# Fitting an antibody to the active-site face of thioredoxin

The surface of thioredoxin covered here has a tryptophan in a loop, acidic residues nearby, a helix presenting a lysine and a glutamine, and a hydrophobic patch alongside. The binder is an antibody Fv, made of a heavy and a light variable domain.

Thioredoxin: MSVINVDDKSFNEKILNSKEPVLCDFWAEWCGPCKQIAPILKELAEEYSEKIKIAKINIDENPEIPSKYGIMSIPTLILFNKGQMVGTQIGLLEKSFLASWIDENI

Starting antibody: VH: EVQLVESGGGLVQPGGSLRLSCAASGFTLNRPIMNWVRQAPGKGLEWVSWIDLFLGDIYYADSVKGRFTISRDNAKNSLSLQMNSLRDEDTAVYYCARDGDPFGFWGMGVWGQGTTVTVSS VL: DIQMTQSPSSVSASVGDRVTITCRASQGIKKVLAWYQQKPGKAPKFLIYAASRLLSGVPSRFSGSGSGTDFTLTISSLQPEDFATYYCLQLLSDPLTFGGGTKVEIK

This is the structural model for those sequences.
């Protein structure tokens, strides 16, 4: 399974209307910790392929959704379930922490 | 206060070796990307190597690959650059630099004052 | 590898002058460009990240612009402390590469 790219136009359809929970990564190319967490998210997308989807949205190319959710720093990970925001994590995080946090909230 | 202090520079003959050290204070060497950058006398800046202390990845410039080794000493909260098979063109001031903070941007935000390496017969 | 071509290599200017420095990438680097200031005998000082975002404490007379391949650092009214060499750095792709530098000198 791979991390899904979304944009301002596809966010509702791919994230909010998803039948599975979705972990959404808010990122930008100039963000060092965003690059550091990306391989972890790829591993989690494979390991959790039957439990959640993982998506990413570039905040420079897509200003509307980040503004709506008040994104003040990156990386920010928001977990959505049945269209509802169920948790938020900010910054560079260990894989084991993210896995436990996902398990607790799905 | 975040600081980086380089040491270990000196005069060495071509073919020789030196080990540079970069002592970190005010933060722990466990997450950031750390860089070595050098500057030959009268010349511009040249990137040498980085180490991703979170993922463990390492990258070297082609000019030093196979001769230089970047590593971390967790007990001393320091970064090292082992330089072997030194050449005249390795003569430079060597800086260590931490990737940017506080907003997670990519860029070398904290620099040491440098240590001078002179490779000369 | 991405080459960064910086121009001019030097500029002579007076206090109060507007100074413009350009940096051109051999391939698109989006906005993944930093600017540094270096005074003789000192380590570089980080001025601008993401092409246009000023670091805390950097005077507002400094500004950056550009995306893709063409980037500009501007000093709107040069001050005595701004006489230095300026470098751009691309961080999109390994190896990381600096521009050749622009020396800003007293006229």
């Amino acid at each position: 399974m791979s991390v899904i790219n979304v944009d301002d136009k596809s966010f509702n359809e791919k994230i909010l209307n998803s039948k599975e929970p979705v972990l959404c990564d808010f990122w930008a190319e100039w963000c060092g910790p965003c690059k550091q967490i990306a391989p972890i998210l790829k591993e989690l997308a494979e390991e959790y392929s039957e439990k959640i989807k993982i998506a990413k949205i570039n905040i420079d190319e897509n200003p509307e959704i980040p503004s709506k959710y008040g994104i003040m720093s990156i990386p920010t990970l928001i977990l959505f379930n049945k269209g509802q925001m169920v948790g938020t994590q900010i910054g560079l995080l260990e894989k084991s922490f993210l896995a436990s946090w996902i398990d607790e909230n799905i | 206060e975040v600081q980086l202090v380089e040491s270990g520079g000196g005069l060495v003959q071509p073919g020789g070796s030196l080990r540079l050290s970069c002592a970190a204070s005010g933060f722990t060497l466990n997450r950031p990307i750390m860089n070595w950058v050098r500057q030959a006398p009268g010349k511009g800046l040249e990137w040498v190597s980085w180490i991703d202390l979170f993922l463990g990845d390492i990258y070297y410039a082609d000019s030093v690959k196979g001769r230089f080794t970047i590593s971390r000493d967790n007990a001393k909260n320091s970064l090292s650059l082992q330089m072997n098979s030194l050449r005249d063109e390795d003569t430079a001031v060597y800086y260590c630099a931490r990737d940017g903070d506080p907003f997670g941007f990519w860029g070398m935000g904290v620099w040491g004052q440098g240590t001078t390496v002179t490779v000369s017969s | 590898d991405i080459q960064m071509t910086q121009s001019p290599s030097s500029v002579s200017a007076s206090v109060g002058d507007r100074v413009t420095i350009t940096c051109r990438a051999s391939q698109g680097i989006k906005k993944v460009l930093a600017w540094y200031q270096q005074k003789p005998g000192k380590a570089p000082k980080f001025l601008i990240y993401a092409a246009s975002r000023l670091l805390s404490g950097v005077p507002s007379r400094f500004s950056g612009s550009g995306s893709g391949t063409d980037f500009t650092l501007t000093i709107s009214s040069l001050q005595p402390e701004d006489f230095a060499t300026y470098y751009c750095l691309q961080l999109l792709s390994d190896p990381l590469t600096f521009g050749g530098g622009t020396k800003v000198e007293i006229k």

All structures and outcomes below are computed predictions, and none has been checked by experiment. Numbering runs sequentially along each chain. Antibody residues are marked heavy or light, and unmarked residues belong to thioredoxin.

At the start, the heavy loops CDR-H1 and CDR-H2 gather around Q36 and reach I40 and L92. CDR-H3 lies against W30 and G32, while the light chain meets E29, W30, K35 and D60. Each variant applies its swaps to the best design so far, called the parent, and is compared with it.

## 1. What do heavy G104R and W106L do?

Predicted binding is much weaker. In the parent's CDR-H3, heavy G104 grazes W30, C31, P33 and I74, and heavy W106 rests on G32. The swaps add bulk and charge at one position and remove a large ring at the other. The variant has no reliable pose, so its contacts cannot explain the drop.

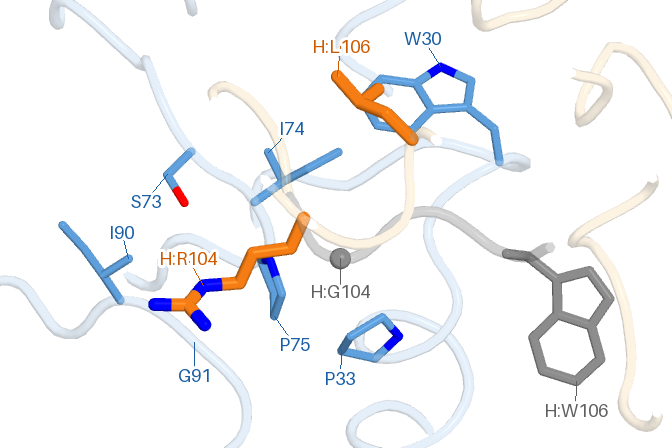
Heavy G104R and W106L near W30, P33 and I74, with old side chains in gray, new ones in orange and target residues in blue. Dashes in these pictures mark polar contacts in a single prediction; the description keeps to bonds found in a majority of the models.

## 2. How do heavy L55S and light A50I fare?

They weaken predicted binding sharply. Heavy L55 lies against Q36 and P39 in the parent, and light A50 against W30. Serine may give up helix packing while isoleucine crowds the tryptophan, but the variant's placement is too uncertain to tell.

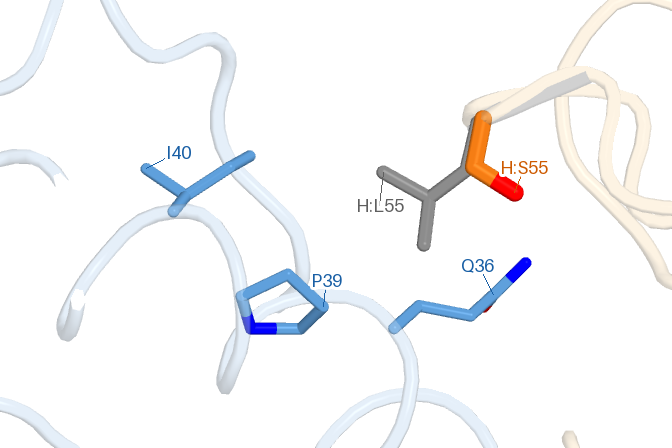
Heavy L55S, laid onto the parent's pose, beside Q36, P39 and I40.

## 3. What about heavy D52R with L55I?

Modelled binding is far weaker, with no dependable pose. The parent's heavy D52 sits against Q36 and hydrogen-bonds to it. A long, positive arginine could spoil that fit, though the branched isoleucine at heavy 55 may also contribute.

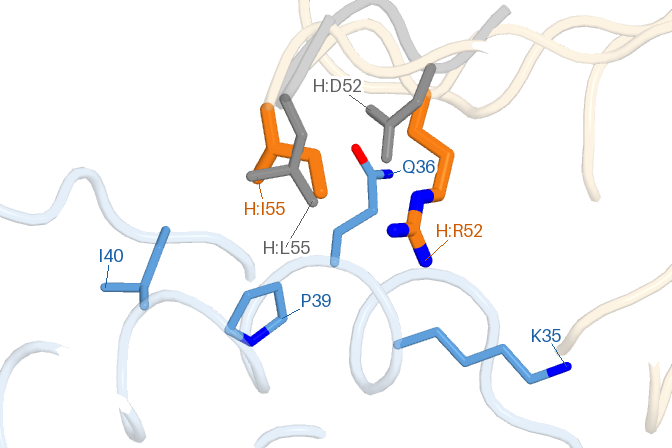
Heavy D52R and L55I with K35, Q36, P39 and I40.

## 4. What follows from heavy L55F plus light V32I and L91E?

The result is much weaker predicted binding. In the parent, heavy L55 leans on the helix, light V32 touches E29 and W30, and the backbone of light L91 hydrogen-bonds to K35. Extra bulk or a new negative charge might disturb these contacts, but the variant cannot be placed with confidence.

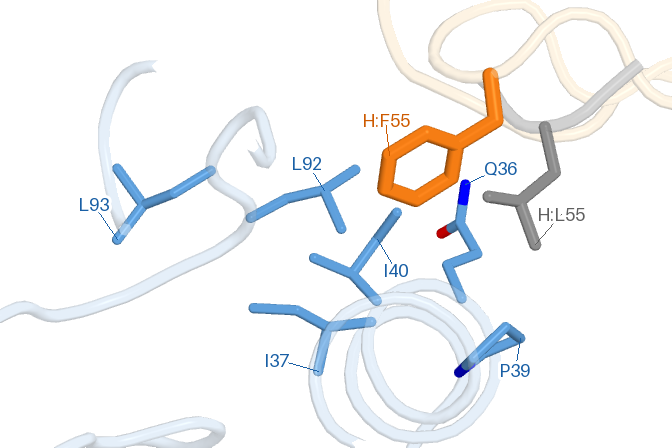
Heavy L55F among Q36, P39, I40 and L92.

## 5. How does heavy L55N pair with W106L?

Predicted binding is stronger. Heavy N55 trades leucine's packing against Q36 and P39 for a hydrogen bond to the Q36 backbone. Heavy L106 keeps the contact with G32, adds packing against W30 and forms a backbone-to-backbone hydrogen bond with it. The smaller side chain plausibly lets the two loops settle together, although neither swap is tested alone.

Elsewhere, light K30 gains a salt bridge to E61. Light Y49 leaves W30, light R53 loses its salt bridge to D60, and light L91 loses its bond to K35. This variant becomes the parent.

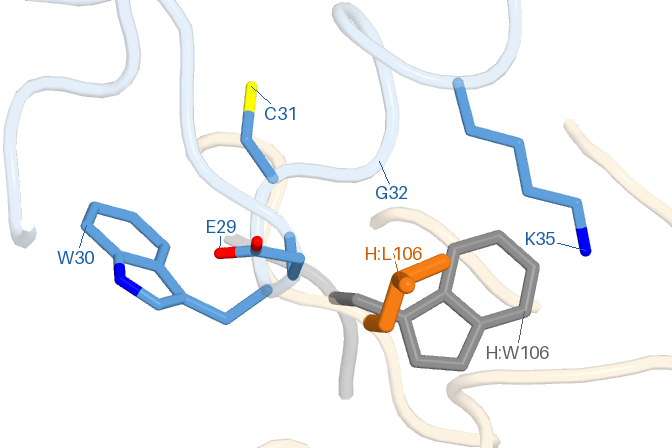
Heavy W106L beside E29, W30, G32 and K35.

## 6. What happens with heavy R31Y and G104R?

Binding is predicted to be far weaker. The parent's heavy R31 lies along L92 and hydrogen-bonds to its backbone, while heavy G104 pairs backbones with G32. A rigid tyrosine may be unable to copy arginine's bond to L92, but there is no trustworthy pose to check.

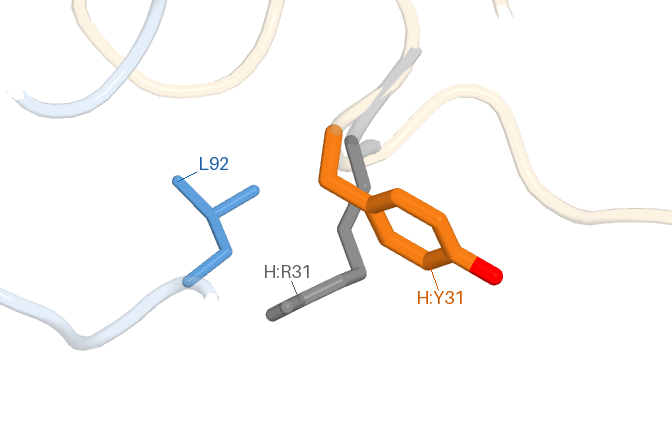
Heavy R31Y, overlaid on the parent's pose, next to L92.

## 7. Where do heavy F54D and L106P lead?

They lead to much weaker predicted binding and an uncertain pose. Heavy F54 covers I40, L92, L93 and E94 in the parent, a mostly greasy patch with an acidic edge that should suit aspartate poorly. Proline at heavy 106 removes a backbone NH and restricts the loop where it bonds to W30. Either swap could be responsible.

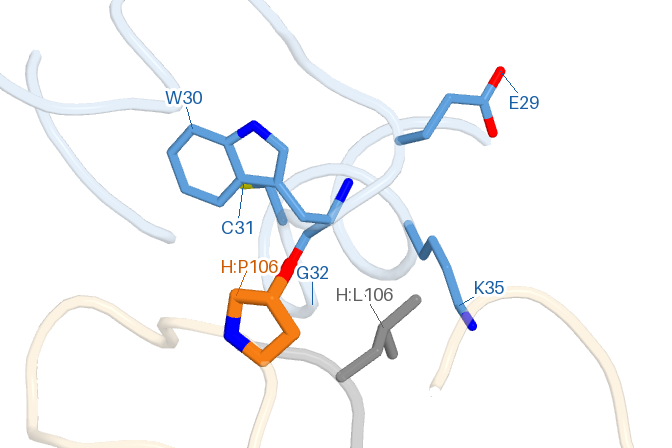
Heavy L106P with W30, C31 and G32.

## 8. What comes of heavy G104S and light A50Y?

Computed binding weakens greatly. Both parent residues are tiny and close to the target, with heavy G104 bonded to the G32 backbone and light A50 touching W30. Tyrosine may be too large for the latter spot, but without a reliable pose this remains a guess.

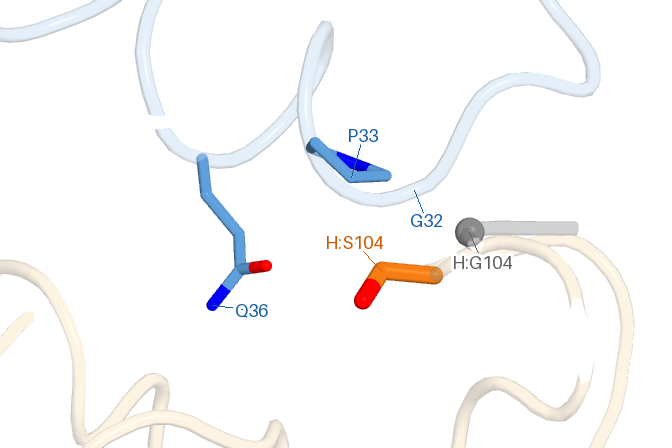
Heavy G104S, placed on the parent's pose, near G32, P33 and Q36.

## 9. How do heavy W50Y and G104R combine with light Y49G?

Together they strengthen predicted binding. Heavy Y50 only brushes K35, as the tryptophan did, and heavy R104 keeps glycine's backbone bond to G32. Light 49 has no lasting target contact before or after.

The new contact lies elsewhere, in a salt bridge from light D94 to K35. The smaller ring at heavy 50 may make room for it, though no swap can be credited alone. Heavy G104R also appears in variants 1 and 6, so its companions evidently matter. All three swaps carry forward into the new parent.

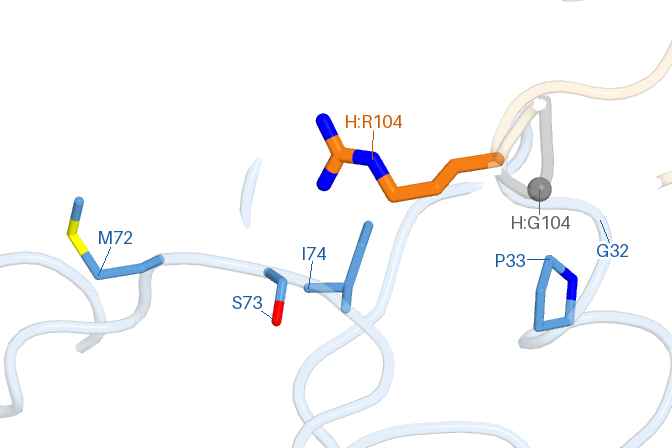
Heavy G104R near G32, P33, M72 and I74.

## 10. What is the effect of heavy Y50L and F105T?

Predicted binding becomes far weaker. Heavy F105 presses against W30, whereas threonine hardly reaches it. Heavy L50 loses tyrosine's faint touch on K35, and that lysine also loses its contact with heavy L106 and its salt bridge to light D94. Aromatic rings at these positions may support the arrangement around W30 and K35.

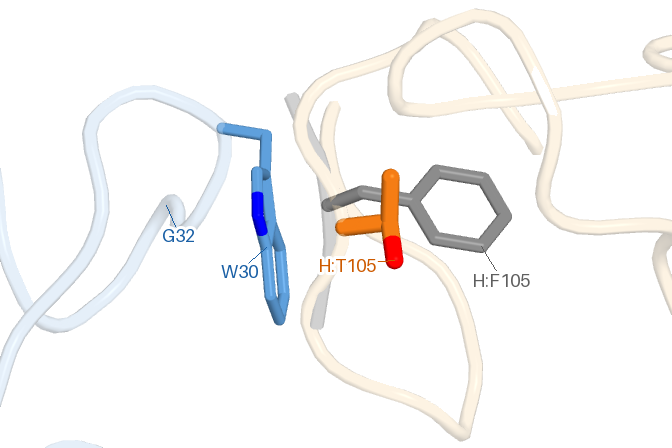
Heavy F105T beside W30 and G32.

## 11. What do heavy R104G and L106Y change?

Modelled binding is weaker. Heavy G104 merely skims G32 and P33, without the backbone bond. Heavy Y106 still bonds to the W30 backbone and touches G32 and K35, but it lacks leucine's packing against W30. These losses appear to outweigh a new contact between heavy I33 and K35.

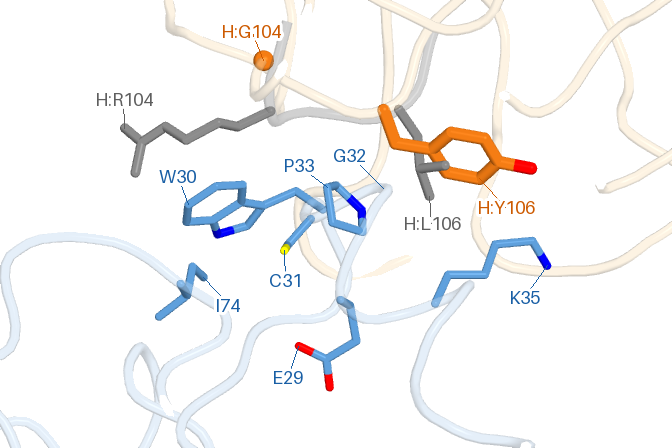
Heavy R104G and L106Y with W30, G32, P33 and K35.

## 12. What about heavy N55S and R104L with light R53G?

This set gives much weaker predicted binding. Heavy S55 drops the bond to the Q36 backbone, perhaps because serine is too short, and heavy L104 drops the bond to G32. Light G53 gives up a marginal touch on W30.

Heavy F103 gains packing against I90 and G91, but heavy I33 leaves Q36, heavy F54 leaves L93 and heavy L106 leaves K35. The pattern suggests a looser hold on the helix.

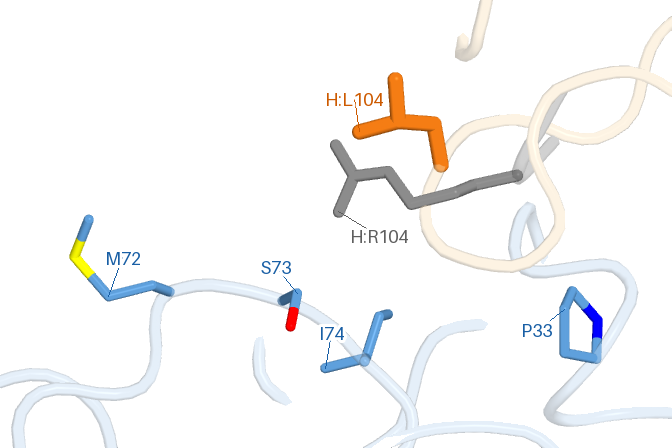
Heavy R104L near P33, M72, S73 and I74.

## 13. How do light S52K and P95L fare?

Predicted binding comes out stronger, and this variant is the new parent. Neither light 52 in CDR-L2 nor light 95 in CDR-L3 steadily touches thioredoxin, before or after, so their contacts do not explain the gain. Replacing proline might relax the loop next to light D94, the partner of K35.

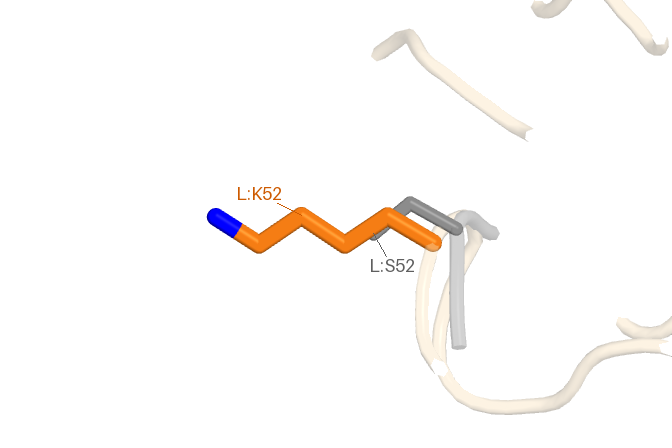
Light S52K, with no target residue close enough to be drawn.

## 14. What happens with heavy R31Y and F54S?

Expected binding is far weaker. Heavy Y31 retains the backbone bond to Q36 and the packing against L92, but loses arginine's bond to the L92 backbone. Heavy S54 only grazes Q36, where phenylalanine spans Q36, I40, L92, L93 and E94.

Heavy D52 also stops packing against Q36, and heavy N55 loses its hydrogen bond. The ring may therefore help seat CDR-H2, though the two swaps' effects cannot be separated.

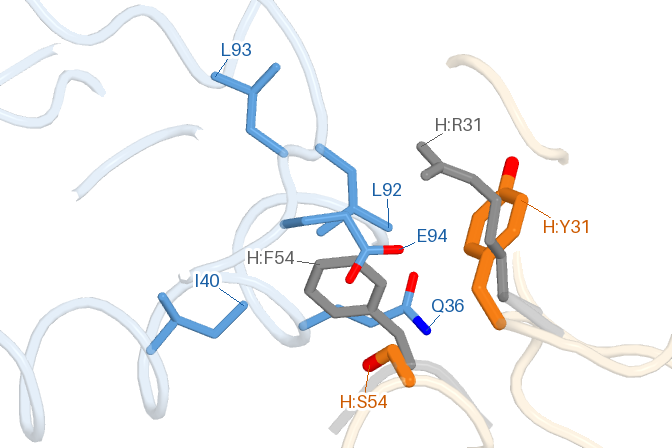
Heavy R31Y and F54S with Q36, I40, L92, L93 and E94.

## 15. Where do heavy I33Q and light A50I lead?

Predicted binding is again much weaker. Heavy 33 still rests against Q36 and light 50 against W30, so the contacts offer no explanation. Every variant that enlarges light A50 does poorly, which hints at limited room, but each carries another swap too.

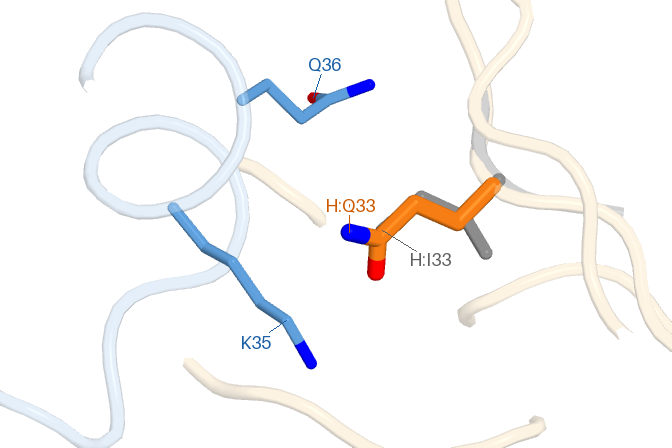
Heavy I33Q beside K35 and Q36.

## 16. What comes of heavy P32A, Y50L and F105I?

They leave computed binding far weaker and the pose unresolved. In this parent, heavy P32 brushes Q36, heavy Y50 hydrogen-bonds to K35 and heavy F105 lies on W30. Leucine lacks tyrosine's hydroxyl and isoleucine lacks a flat ring, which may echo variant 10. Losing proline could also loosen CDR-H1.

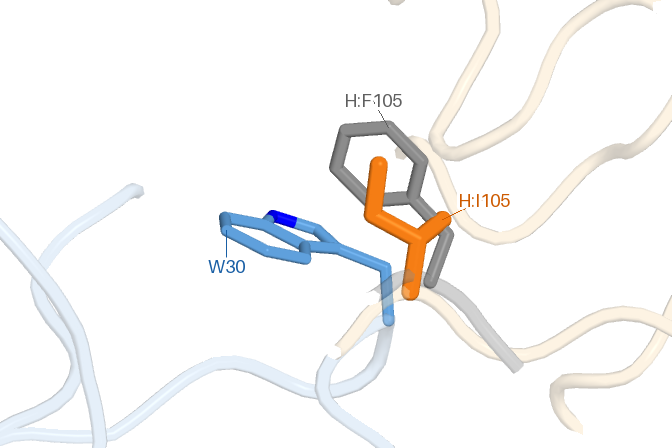
Heavy F105I next to W30.

## 17. What do the reversions heavy R104G and light K52S do?

Predicted binding is about the same, and the parent stays. Heavy G104 makes the same backbone bond to G32 as arginine, and light 52 remains out of steady contact. Unless the effects cancel, neither positive side chain seems essential. That points tentatively to heavy L106Y for the loss in variant 11 and light P95L for the gain in variant 13.

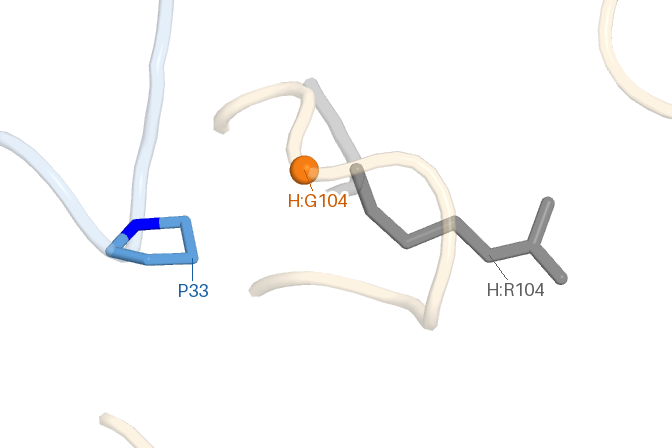
Heavy R104G near P33.

## The resulting antibody

The best design is variant 13: VH: EVQLVESGGGLVQPGGSLRLSCAASGFTLNRPIMNWVRQAPGKGLEWVSYIDLFNGDIYYADSVKGRFTISRDNAKNSLSLQMNSLRDEDTAVYYCARDGDPFRFLGMGVWGQGTTVTVSS VL: DIQMTQSPSSVSASVGDRVTITCRASQGIKKVLAWYQQKPGKAPKFLIGAAKRLLSGVPSRFSGSGSGTDFTLTISSLQPEDFATYYCLQLLSDLLTFGGGTKVEIK

It carries heavy W50Y, L55N, G104R and W106L, with light Y49G, S52K and P95L. Its predicted binding is far stronger than the starting antibody's, and its interface is modelled with confidence.

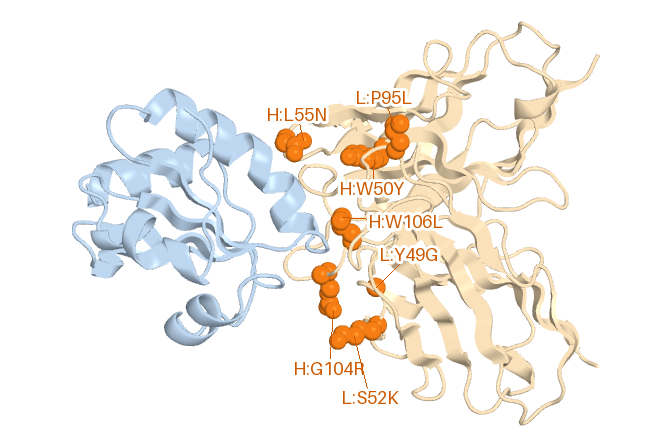
The whole final complex, with thioredoxin in pale blue, the antibody in pale orange and side chains that differ from the start as orange spheres.

## What this face of thioredoxin wants

Around W30, the predictions favor close hydrophobic packing from an aromatic heavy F105, a leucine at heavy 106, and the compact light V32 and A50. CDR-H3 also bonds backbone to backbone with W30 and G32. At heavy 104, either glycine or arginine can supply the G32 bond.

Along the helix, they favor hydrogen-bond partners for Q36, namely heavy D52, heavy N55 and the backbone of heavy R31, with heavy I33 packed alongside. The neighboring hydrophobic patch suits the ring of heavy F54, while heavy R31 holds L92 and heavy F103 covers G91.

The charged residues are best matched, in these models, by opposite charges. Light K30 meets E29 and E61, light K31 meets D60, and light D94 meets K35, which also hydrogen-bonds to heavy Y50.

The predictions disfavor variants that remove the rings at heavy 50, 54 or 105, enlarge light A50, replace heavy R31 with tyrosine, reverse the charge at heavy 52 or put proline at heavy 106. Because every variant combines swaps, these are cautions drawn from combinations, and the cost of each swap alone remains unknown.